# Design review: an antibody Fv against an OmpA family protein

## The starting design and how it sits

The starting design is an antibody Fv directed at an OmpA family protein from Burkholderiales, possibly a single domain of it. All structures and binding outcomes here are computed, not measured.

Target sequence: MIVTPPTPVTPAPIPAPPPRFERVTLAATELFEFDRSDLRMPQPKLDEIAATLGRSTQNSNITISGHTDRLGSEAYNMKLSQRRADAVKNYLVSKGVSSGQLTTVARGESMPLVVCTNKNRAALIKCLEPNRRVEVEQIVIERRVQ

Starting Fv: VH: DVQLQESGPGLVKPSQSLSLTCSVTGYSITSGYDWNWIRQFPGNKLEWMGYITYGGSAVYNPSLKNRVSITRDTSKNQFFLKLNSVTAEDTARYYCTRMNYYFDYWGQGTLVTVSA VL: DIVMTQSQKFMSTSVGDRVSITCKASQNVNSQVAWYQQKPGQSPKLLIYSASNRYTGVPDRFTGSGSGTDFTLTINNMKSEDLADYFCQQHLILPLTFGAGTKLELK

Predicted complex (target, then binder):
């Protein structure tokens, strides 16, 4: 009985496509206490983002934008949005993302997601909640569509 | 792939309203980007007019705030421009775009002429 | 409003040249500037965002640079298909504003 050796076949690599971000919106209430810029802990969503970004070492340019609602002065809101964007960047860097991959942008109250005109103060604050956010943006790369 | 297409009347009389539709294919208008109207005047000047957010709220250029309305129909994946009380100065090519702080997808544009 | 100024309305150039188009913002816009190319009868097309990042599919002969208030779009090895109008746009704060454009023409 003669057993022929198997023909060596190099299996074709079948890469799993990397996860893709187009834009991720993070509610300020999930990230921070009211009117603060220190992160609440834990941050499992930011950990997931950091892991995804850490797999990419190329010249990706990821913008972290801070946003506020219209309550408070424009100058105050620009500073708060900057501090919040920086806090998110600093956290991602602490999780291994290269600082050069990340740019922070303060947008203050300038780019609302919702427009609210409620007369009751508590209802107005609740209605404006979606504006209080940090956005982590990754440019759409035409490699793969999920 | 994402595509945008403007439609609407090409001729509007002064003092009437201009109404345009943007039909979007390849991406849902509720999926996290905002949707935008930009116009280009004779002489090539570009003006941002406003956007409607993926949540349905509209934000307008203050220079147009009393005349402009942006709305949508999510079931048709369309958004709309209405510009009231037009004059000859509103003659322009009107574009719909996807907004990502900058404008990565543009329709072909539609010329609207305001003339008696 | 942030005024975006493209001081050169027209630029004469030749195929193969290195061309630099400038844009000045009336106040600091960090790096939040985009550039668009528009050929006759076509819509604008995004070339550059965030001052220096090429949009997908844009040839590498297009480069963007600058920060703060002064921005430049550079075309290396200019080709005949690059004859167009070029617009800058700030994308930091509303209202979003554009430069008046620079038209590239053949000598």
């Amino acid at each position: 009985m003669i057993v022929t050796p198997p023909t060596p076949v190099t299996p074709a690599p079948i890469p799993a496509p990397p996860p893709r971000f187009e834009r991720v919106t993070l509610a300020a209430t999930e990230l921070f206490e009211f009117d603060r810029s220190d992160l609440r802990m834990p941050q499992p969503k930011l950990d997931e983002i950091a892991a995804t970004l850490g797999r990419s070492t190329q010249n990706s340019n990821i913008t972290i934008s801070g946003h506020t609602d219209r309550l408070g002065s424009e100058a105050y809101n620009m500073k708060l949005s900057q501090r919040r964007a920086d806090a998110v960047k600093n956290y991602l860097v602490s999780k291994g993302v290269s600082s050069g991959q990340l740019t922070t942008v303060a947008r203050g109250e300038s780019m609302p997601l919702v427009v609210c005109t409620n007369k009751n103060r508590a209802a107005l604050i609740k209605c404006l909640e979606p504006n209080r956010r940090v956005e982590v943006e990754q440019i759409v790369i035409e490699r793969r569509v999920q | 792939d994402v595509q945008l297409q403007e439609s609407g009347p090409g001729l509007v009389k002064p003092s009437q309203s201009l109404s345009l539709t943007c039909s979007v294919t390849g991406y849902s208008i509720t999926s996290g980007y905002d949707w935008n109207w930009i116009r280009q005047f004779p002489g090539n000047k570009l003006e941002w007019m406003g956007y409607i957010t993926y949540g349905g709220s509209a934000v307008y250029n203050p220079s147009l705030k009393n005349r402009v309305s942006i709305t949508r129909d999510t079931s048709k994946n369309q958004f709309f421009l209405k510009l009231n009380s037009v004059t000859a100065e509103d003659t322009a090519r009107y574009y719909c775009t996807r907004m990502n702080y900058y404008f990565d997808y543009w329709g072909q544009g539609t010329l609207v002429t305001v003339s008696a | 409003d942030i005024v975006m100024t493209q001081s050169q309305k027209f630029m004469s150039t030749s195929v193969g040249d290195r061309v630099s188009i400038t844009c000045k913002a009336s106040q600091n816009v960090n790096s939040q500037v985009a550039w668009y190319q528009q050929k006759p009868g076509q819509s604008p097309k995004l070339l550059i965002y965030s001052a220096s990042n090429r949009y997908t599919g844009v040839p590498d002969r297009f480069t963007g640079s600058g920060s703060g208030t002064d921005f430049t779009l550079t075309i290396n090895n200019m080709k005949s298909e690059d004859l167009a109008d070029y617009f800058c746009q700030q994308h930091l704060i509303l209202p979003l504003t554009f430069g008046a454009g620079t038209k590239l023409e053949l000598k």

Numbering runs sequentially along each chain, without an antibody numbering scheme. Binder residues are marked heavy or light.

The Fv covers several target strands and their adjoining loops. Heavy CDR-H1 meets target E22 and R23, while CDR-H2 follows the target loop from P112 to V115. In CDR-H3, heavy Y101 hydrogen-bonds to target H67 and E135 and rests against R107, M111 and E137. The light chain holds target R107 and S110, largely through the CDR-L3 backbone, and also reaches target V105 and N61.

## The heavy-chain loops

Under heavy Y33W and M99Q, predicted binding is far worse. In the parent, heavy Y33 lies against target E22, and heavy M99 has no stable target contact. The variant cannot be placed reliably on the target. The larger ring may crowd the interface, or glutamine may disturb packing at the base of CDR-H3, but the two effects cannot be separated.

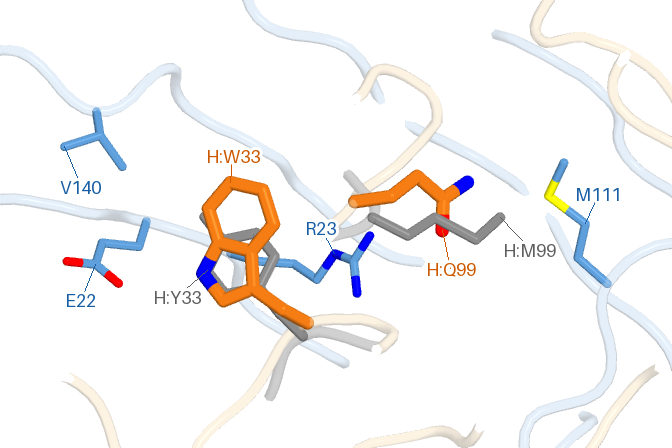
Heavy Y33W and M99Q overlaid on the parent's pose near target E22, R23 and M111, with old side chains gray, new ones orange and target residues blue. Only one of the repeated predictions is pictured each time, with dashes for its possible hydrogen bonds; the discussion ignores those that don't recur across predictions.

In silico, heavy S57V with light T56K should sharply lower affinity. Heavy S57 sits against target V114 and V115 and hydrogen-bonds to the latter's backbone, whereas light T56 has no regular partner on the target. No dependable binding mode emerges. Loss of the serine hydroxyl is a plausible cause, though the lysine may contribute. The starting design remains the parent.

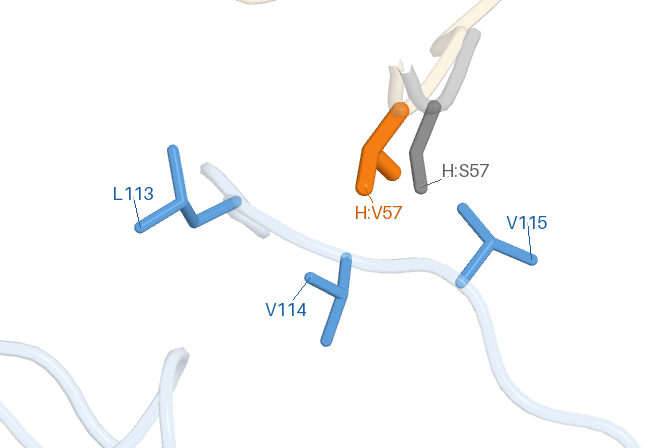
Heavy S57V overlaid on the parent's pose beside target L113, V114 and V115.

For heavy G32D with Y102F, the computed call is better. Heavy G32 offers target R23 only a backbone hydrogen bond, while aspartate forms a salt bridge with it. Heavy F102 settles against target Q138, where the tyrosine has no lasting contact. Heavy Y54 loses its packing against target L113, a cost apparently outweighed. Either the charge pairing or the new ring contact could explain the gain, and both substitutions carry forward into the new parent.

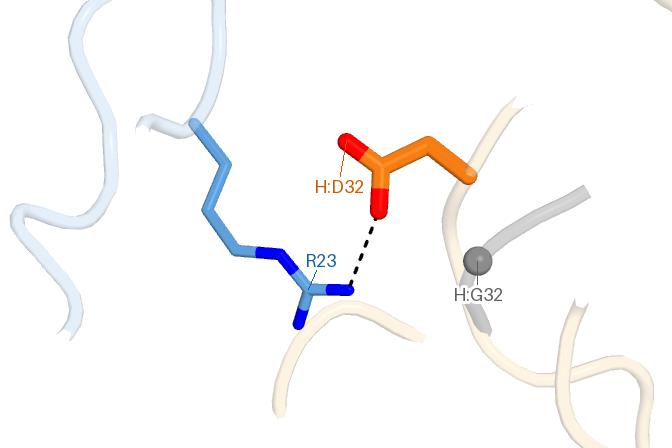
Heavy G32D beside target R23.

Within this parent, heavy Y33H and Y101S decrease predicted affinity. Heavy Y33 now only grazes target E22 and R23, and histidine keeps no consistent contact. Serine at heavy 101 gives up the tyrosine's whole network, including the bonds to target H67 and E135, and meets target V115 with the Fv seated differently. This suggests that the long aromatic side chain helps set the binding orientation, though its effect is not isolated.

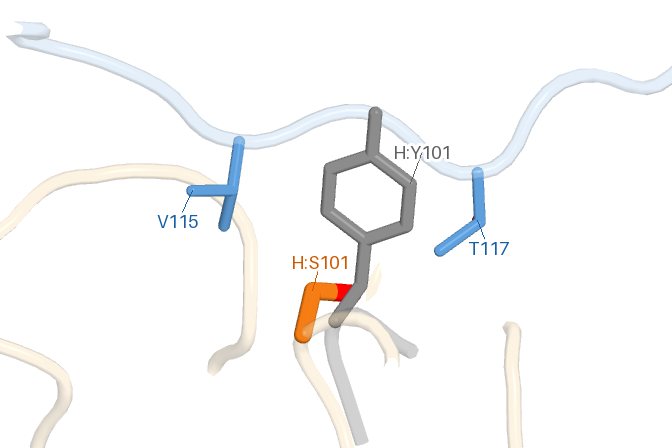
Heavy Y101S near target V115 and T117, with the parent overlaid on the variant's pose.

## Around target R107 and the loop that follows

Under light Q32D, modelled binding is much weaker. Light Q32 lies against target V105 and hydrogen-bonds to R107, but with aspartate the Fv finds no convincing placement. An acid near arginine looks attractive on charge alone. Aspartate is shorter than glutamine, however, and may miss the arginine while leaving a charge beside the nonpolar valine.

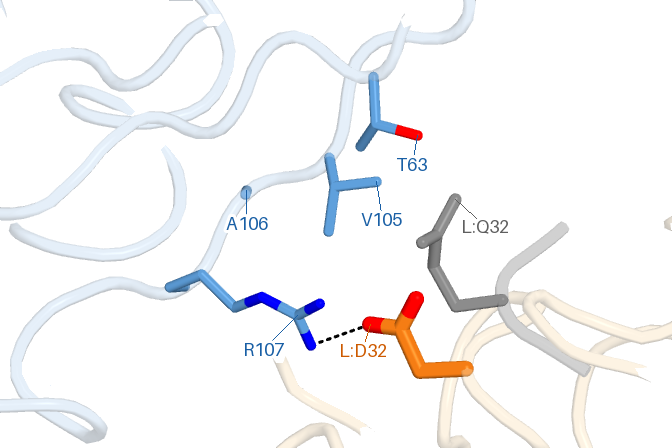
Light Q32D among target T63, V105, A106 and R107.

In silico, light L94F should lower affinity greatly. Light L94 hydrogen-bonds through its backbone to target S110 and nestles against M111. The variant's position on the target is uncertain. Phenylalanine preserves hydrophobicity, so the likelier problem is shape: a broad, rigid ring may not fit where leucine does.

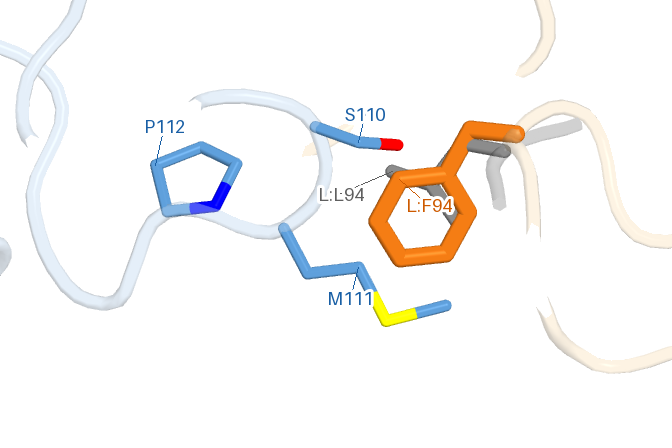
Light L94F superimposed on the parent's pose by target S110, M111 and P112.

For heavy Y33W with light Q32L, the predicted call is far worse. Heavy Y33 has only glancing contact with target E22 and R23, while light Q32 supplies a hydrogen bond to target R107 that a leucine side chain cannot make. No reliable complex results. Both variants containing heavy Y33W fare badly, but each has a second substitution, so tryptophan cannot take sole blame.

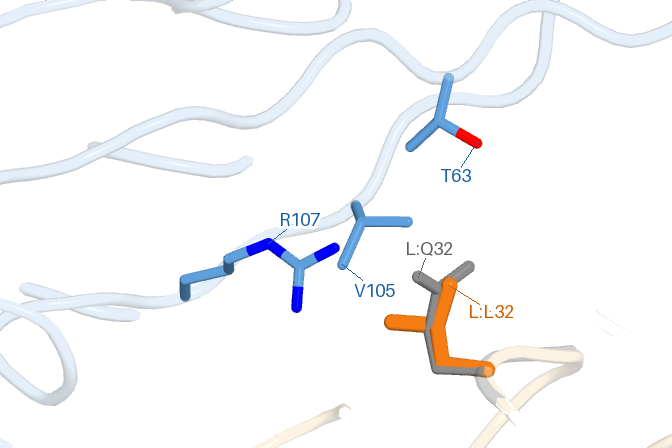
Light Q32L superimposed on the parent's pose near target T63, V105 and R107.

Within the binder, heavy Y51Q steeply decreases expected affinity. Heavy Y51 hydrogen-bonds to the backbone of target P112, and the glutamine variant has no well-defined binding mode. Glutamine can also donate a hydrogen bond, but probably lacks the reach and rigidity that the ring provides here.

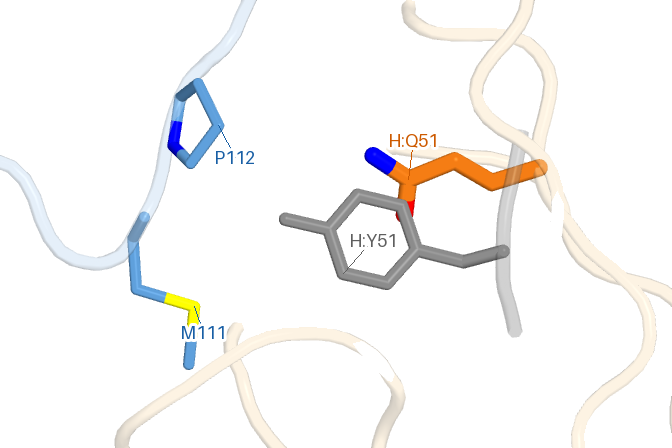
Heavy Y51Q beside target M111 and P112.

## The contacts around target Q138

Under heavy Y54H and F102N, binding is predicted to be far worse. Heavy Y54 merely brushes target R23 and L113, while heavy F102 rests on Q138. The variant does not settle clearly on the target. Both replacements are smaller and more polar, so lost aromatic packing is a reasonable inference, at either position or both.

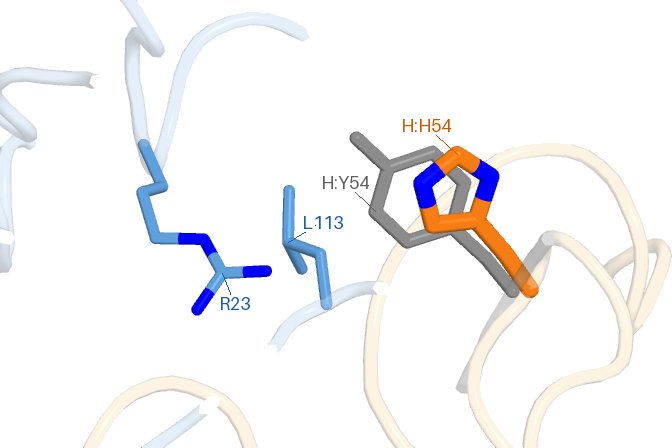
Heavy Y54H overlaid on the parent's pose near target R23 and L113.

In silico, light S50V with S52P should weaken binding substantially. Light S50 skims target T63 and Q138, and light S52 skims N61. Such slight contacts do little to explain why the variant lacks a reliable placement. A branched valine and a backbone-constraining proline may distort CDR-L2.

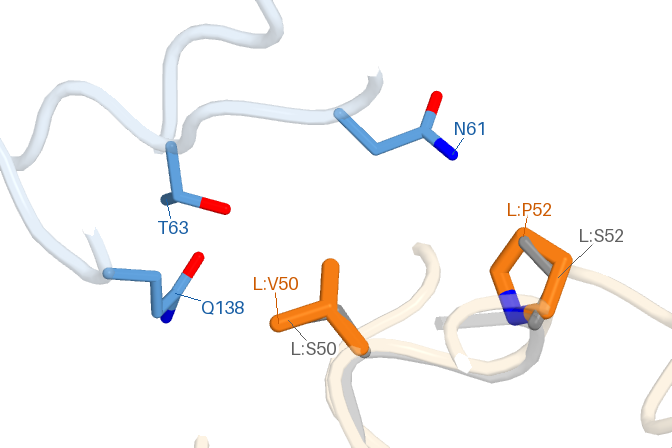
Light S50V and S52P overlaid on the parent's pose near target N61, T63 and Q138.

## Target R23 and the stretch from R107 to L113

For heavy D32W, the computed call is far worse. Tryptophan removes the carboxylate that pairs with target R23, and the Fv's placement becomes doubtful. Aromatic rings can stack on arginine, but this site seems to prefer a small acid. Lost charge and added bulk may both matter.

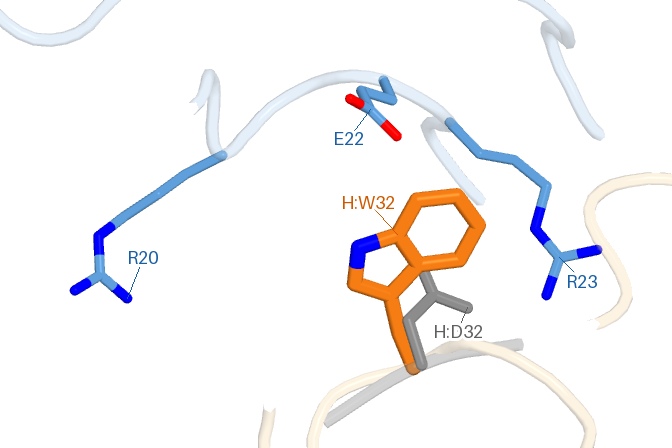
Heavy D32W superimposed on the parent's pose beside target R20, E22 and R23.

Within the binder, light L94D greatly decreases predicted affinity. Aspartate puts a charge where leucine meets the nonpolar side chain of target M111, and no trustworthy complex emerges. Together with light L94F, this suggests that the position needs both hydrophobicity and a leucine-like shape.

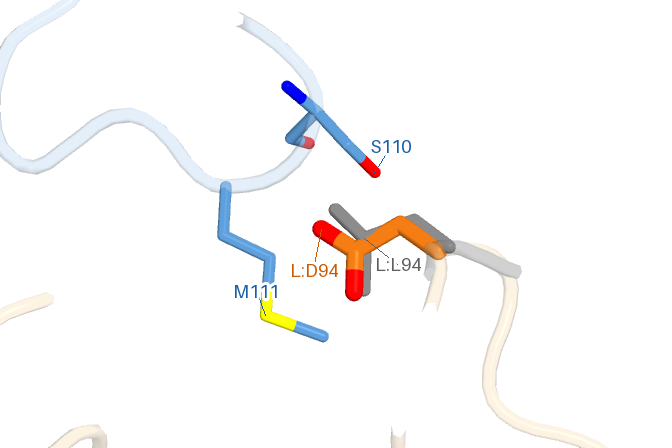
Light L94D superimposed on the parent's pose by target S110 and M111.

Under heavy D34Q, predicted binding is far better. Heavy D34 has no persistent target contact, whereas glutamine hydrogen-bonds to target R23. Heavy Y54 also regains its packing against target L113, and heavy M99 now meets target M111. The longer, neutral side chain may reach the arginine more easily while removing a poorly satisfied charge, letting neighboring residues close in. This variant becomes the parent.

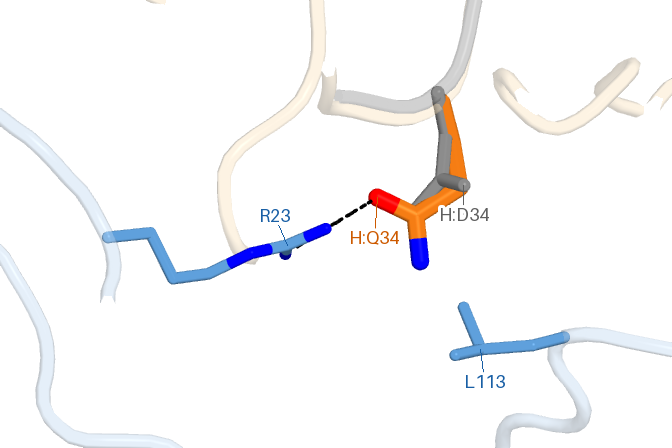
Heavy D34Q with target R23 and L113.

In silico, heavy Y51L with Y101V should cut affinity severely. Heavy Y51 bonds to the target P112 backbone, and heavy Y101 bonds to target H67 and E135 amid extensive packing. Neither aliphatic side chain can make these bonds, and the variant has no clear seat on the target. The result agrees with the earlier replacements of these tyrosines, without apportioning the loss.

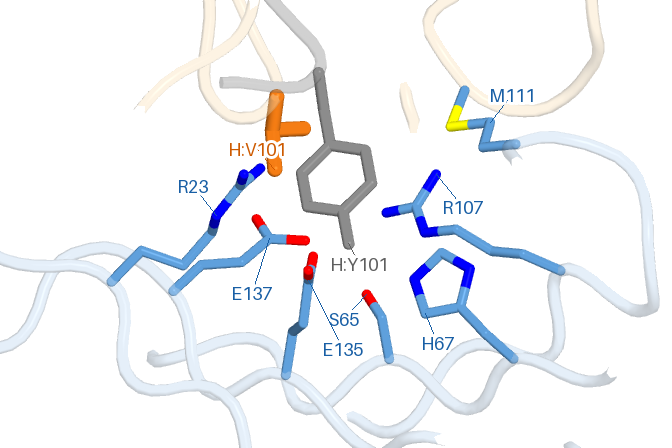
Heavy Y101V overlaid on the parent's pose among target H67, R107, M111, E135 and E137.

For light L92A, the predicted call is far worse. The backbone hydrogen bond to target R107 survives, so the local contact does not explain the drop. Elsewhere, heavy M99 loses its contact with target M111. The leucine may support CDR-L3 and thereby influence how the whole Fv sits.

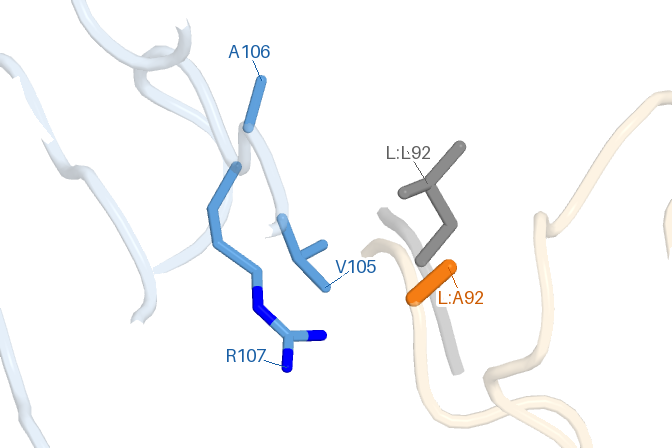
Light L92A near target V105, A106 and R107.

## The whole interface

The best design carries heavy G32D, D34Q and Y102F, with the light chain unchanged. It is predicted to bind far better than the starting design, and its interface is modelled with confidence.

Final Fv: VH: DVQLQESGPGLVKPSQSLSLTCSVTGYSITSDYQWNWIRQFPGNKLEWMGYITYGGSAVYNPSLKNRVSITRDTSKNQFFLKLNSVTAEDTARYYCTRMNYFFDYWGQGTLVTVSA VL: DIVMTQSQKFMSTSVGDRVSITCKASQNVNSQVAWYQQKPGQSPKLLIYSASNRYTGVPDRFTGSGSGTDFTLTINNMKSEDLADYFCQQHLILPLTFGAGTKLELK

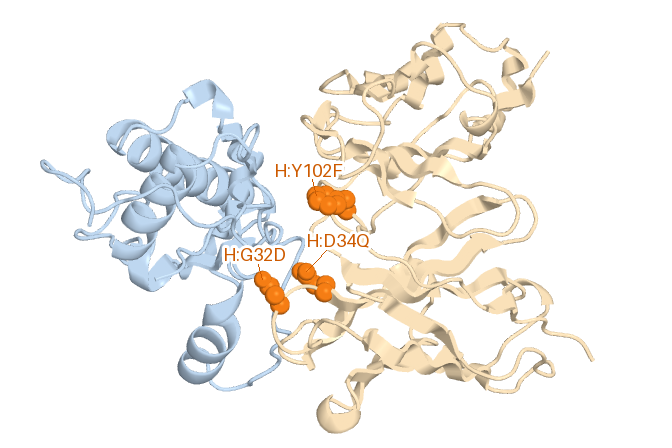
The final complex, with the target pale blue, the binder pale orange and side chains that differ from the start as orange spheres.

The predictions favor surrounding target R23 with an acid at heavy 32 and neutral amides at heavy 34 and 100. They favor tyrosines at heavy 51 and 101, which reach the target P112 backbone and target H67 and E135, respectively. Small, polar heavy S57 beside target V114 and aromatic heavy F102 against target Q138 also appear suitable, though that evidence comes from paired substitutions.

On the light chain, the favored residues are glutamine at 32 for target R107, leucine at 94 for target M111, and leucine at 92, even though its hydrogen bond uses only the backbone. The predictions argue against shortening the two tyrosines, putting bulky rings at heavy 32 or light 94, and combining valine and proline in CDR-L2. Nor does a nearby target arginine justify an acid by itself: at both heavy 34 and light 32, glutamine is predicted to serve far better than aspartate.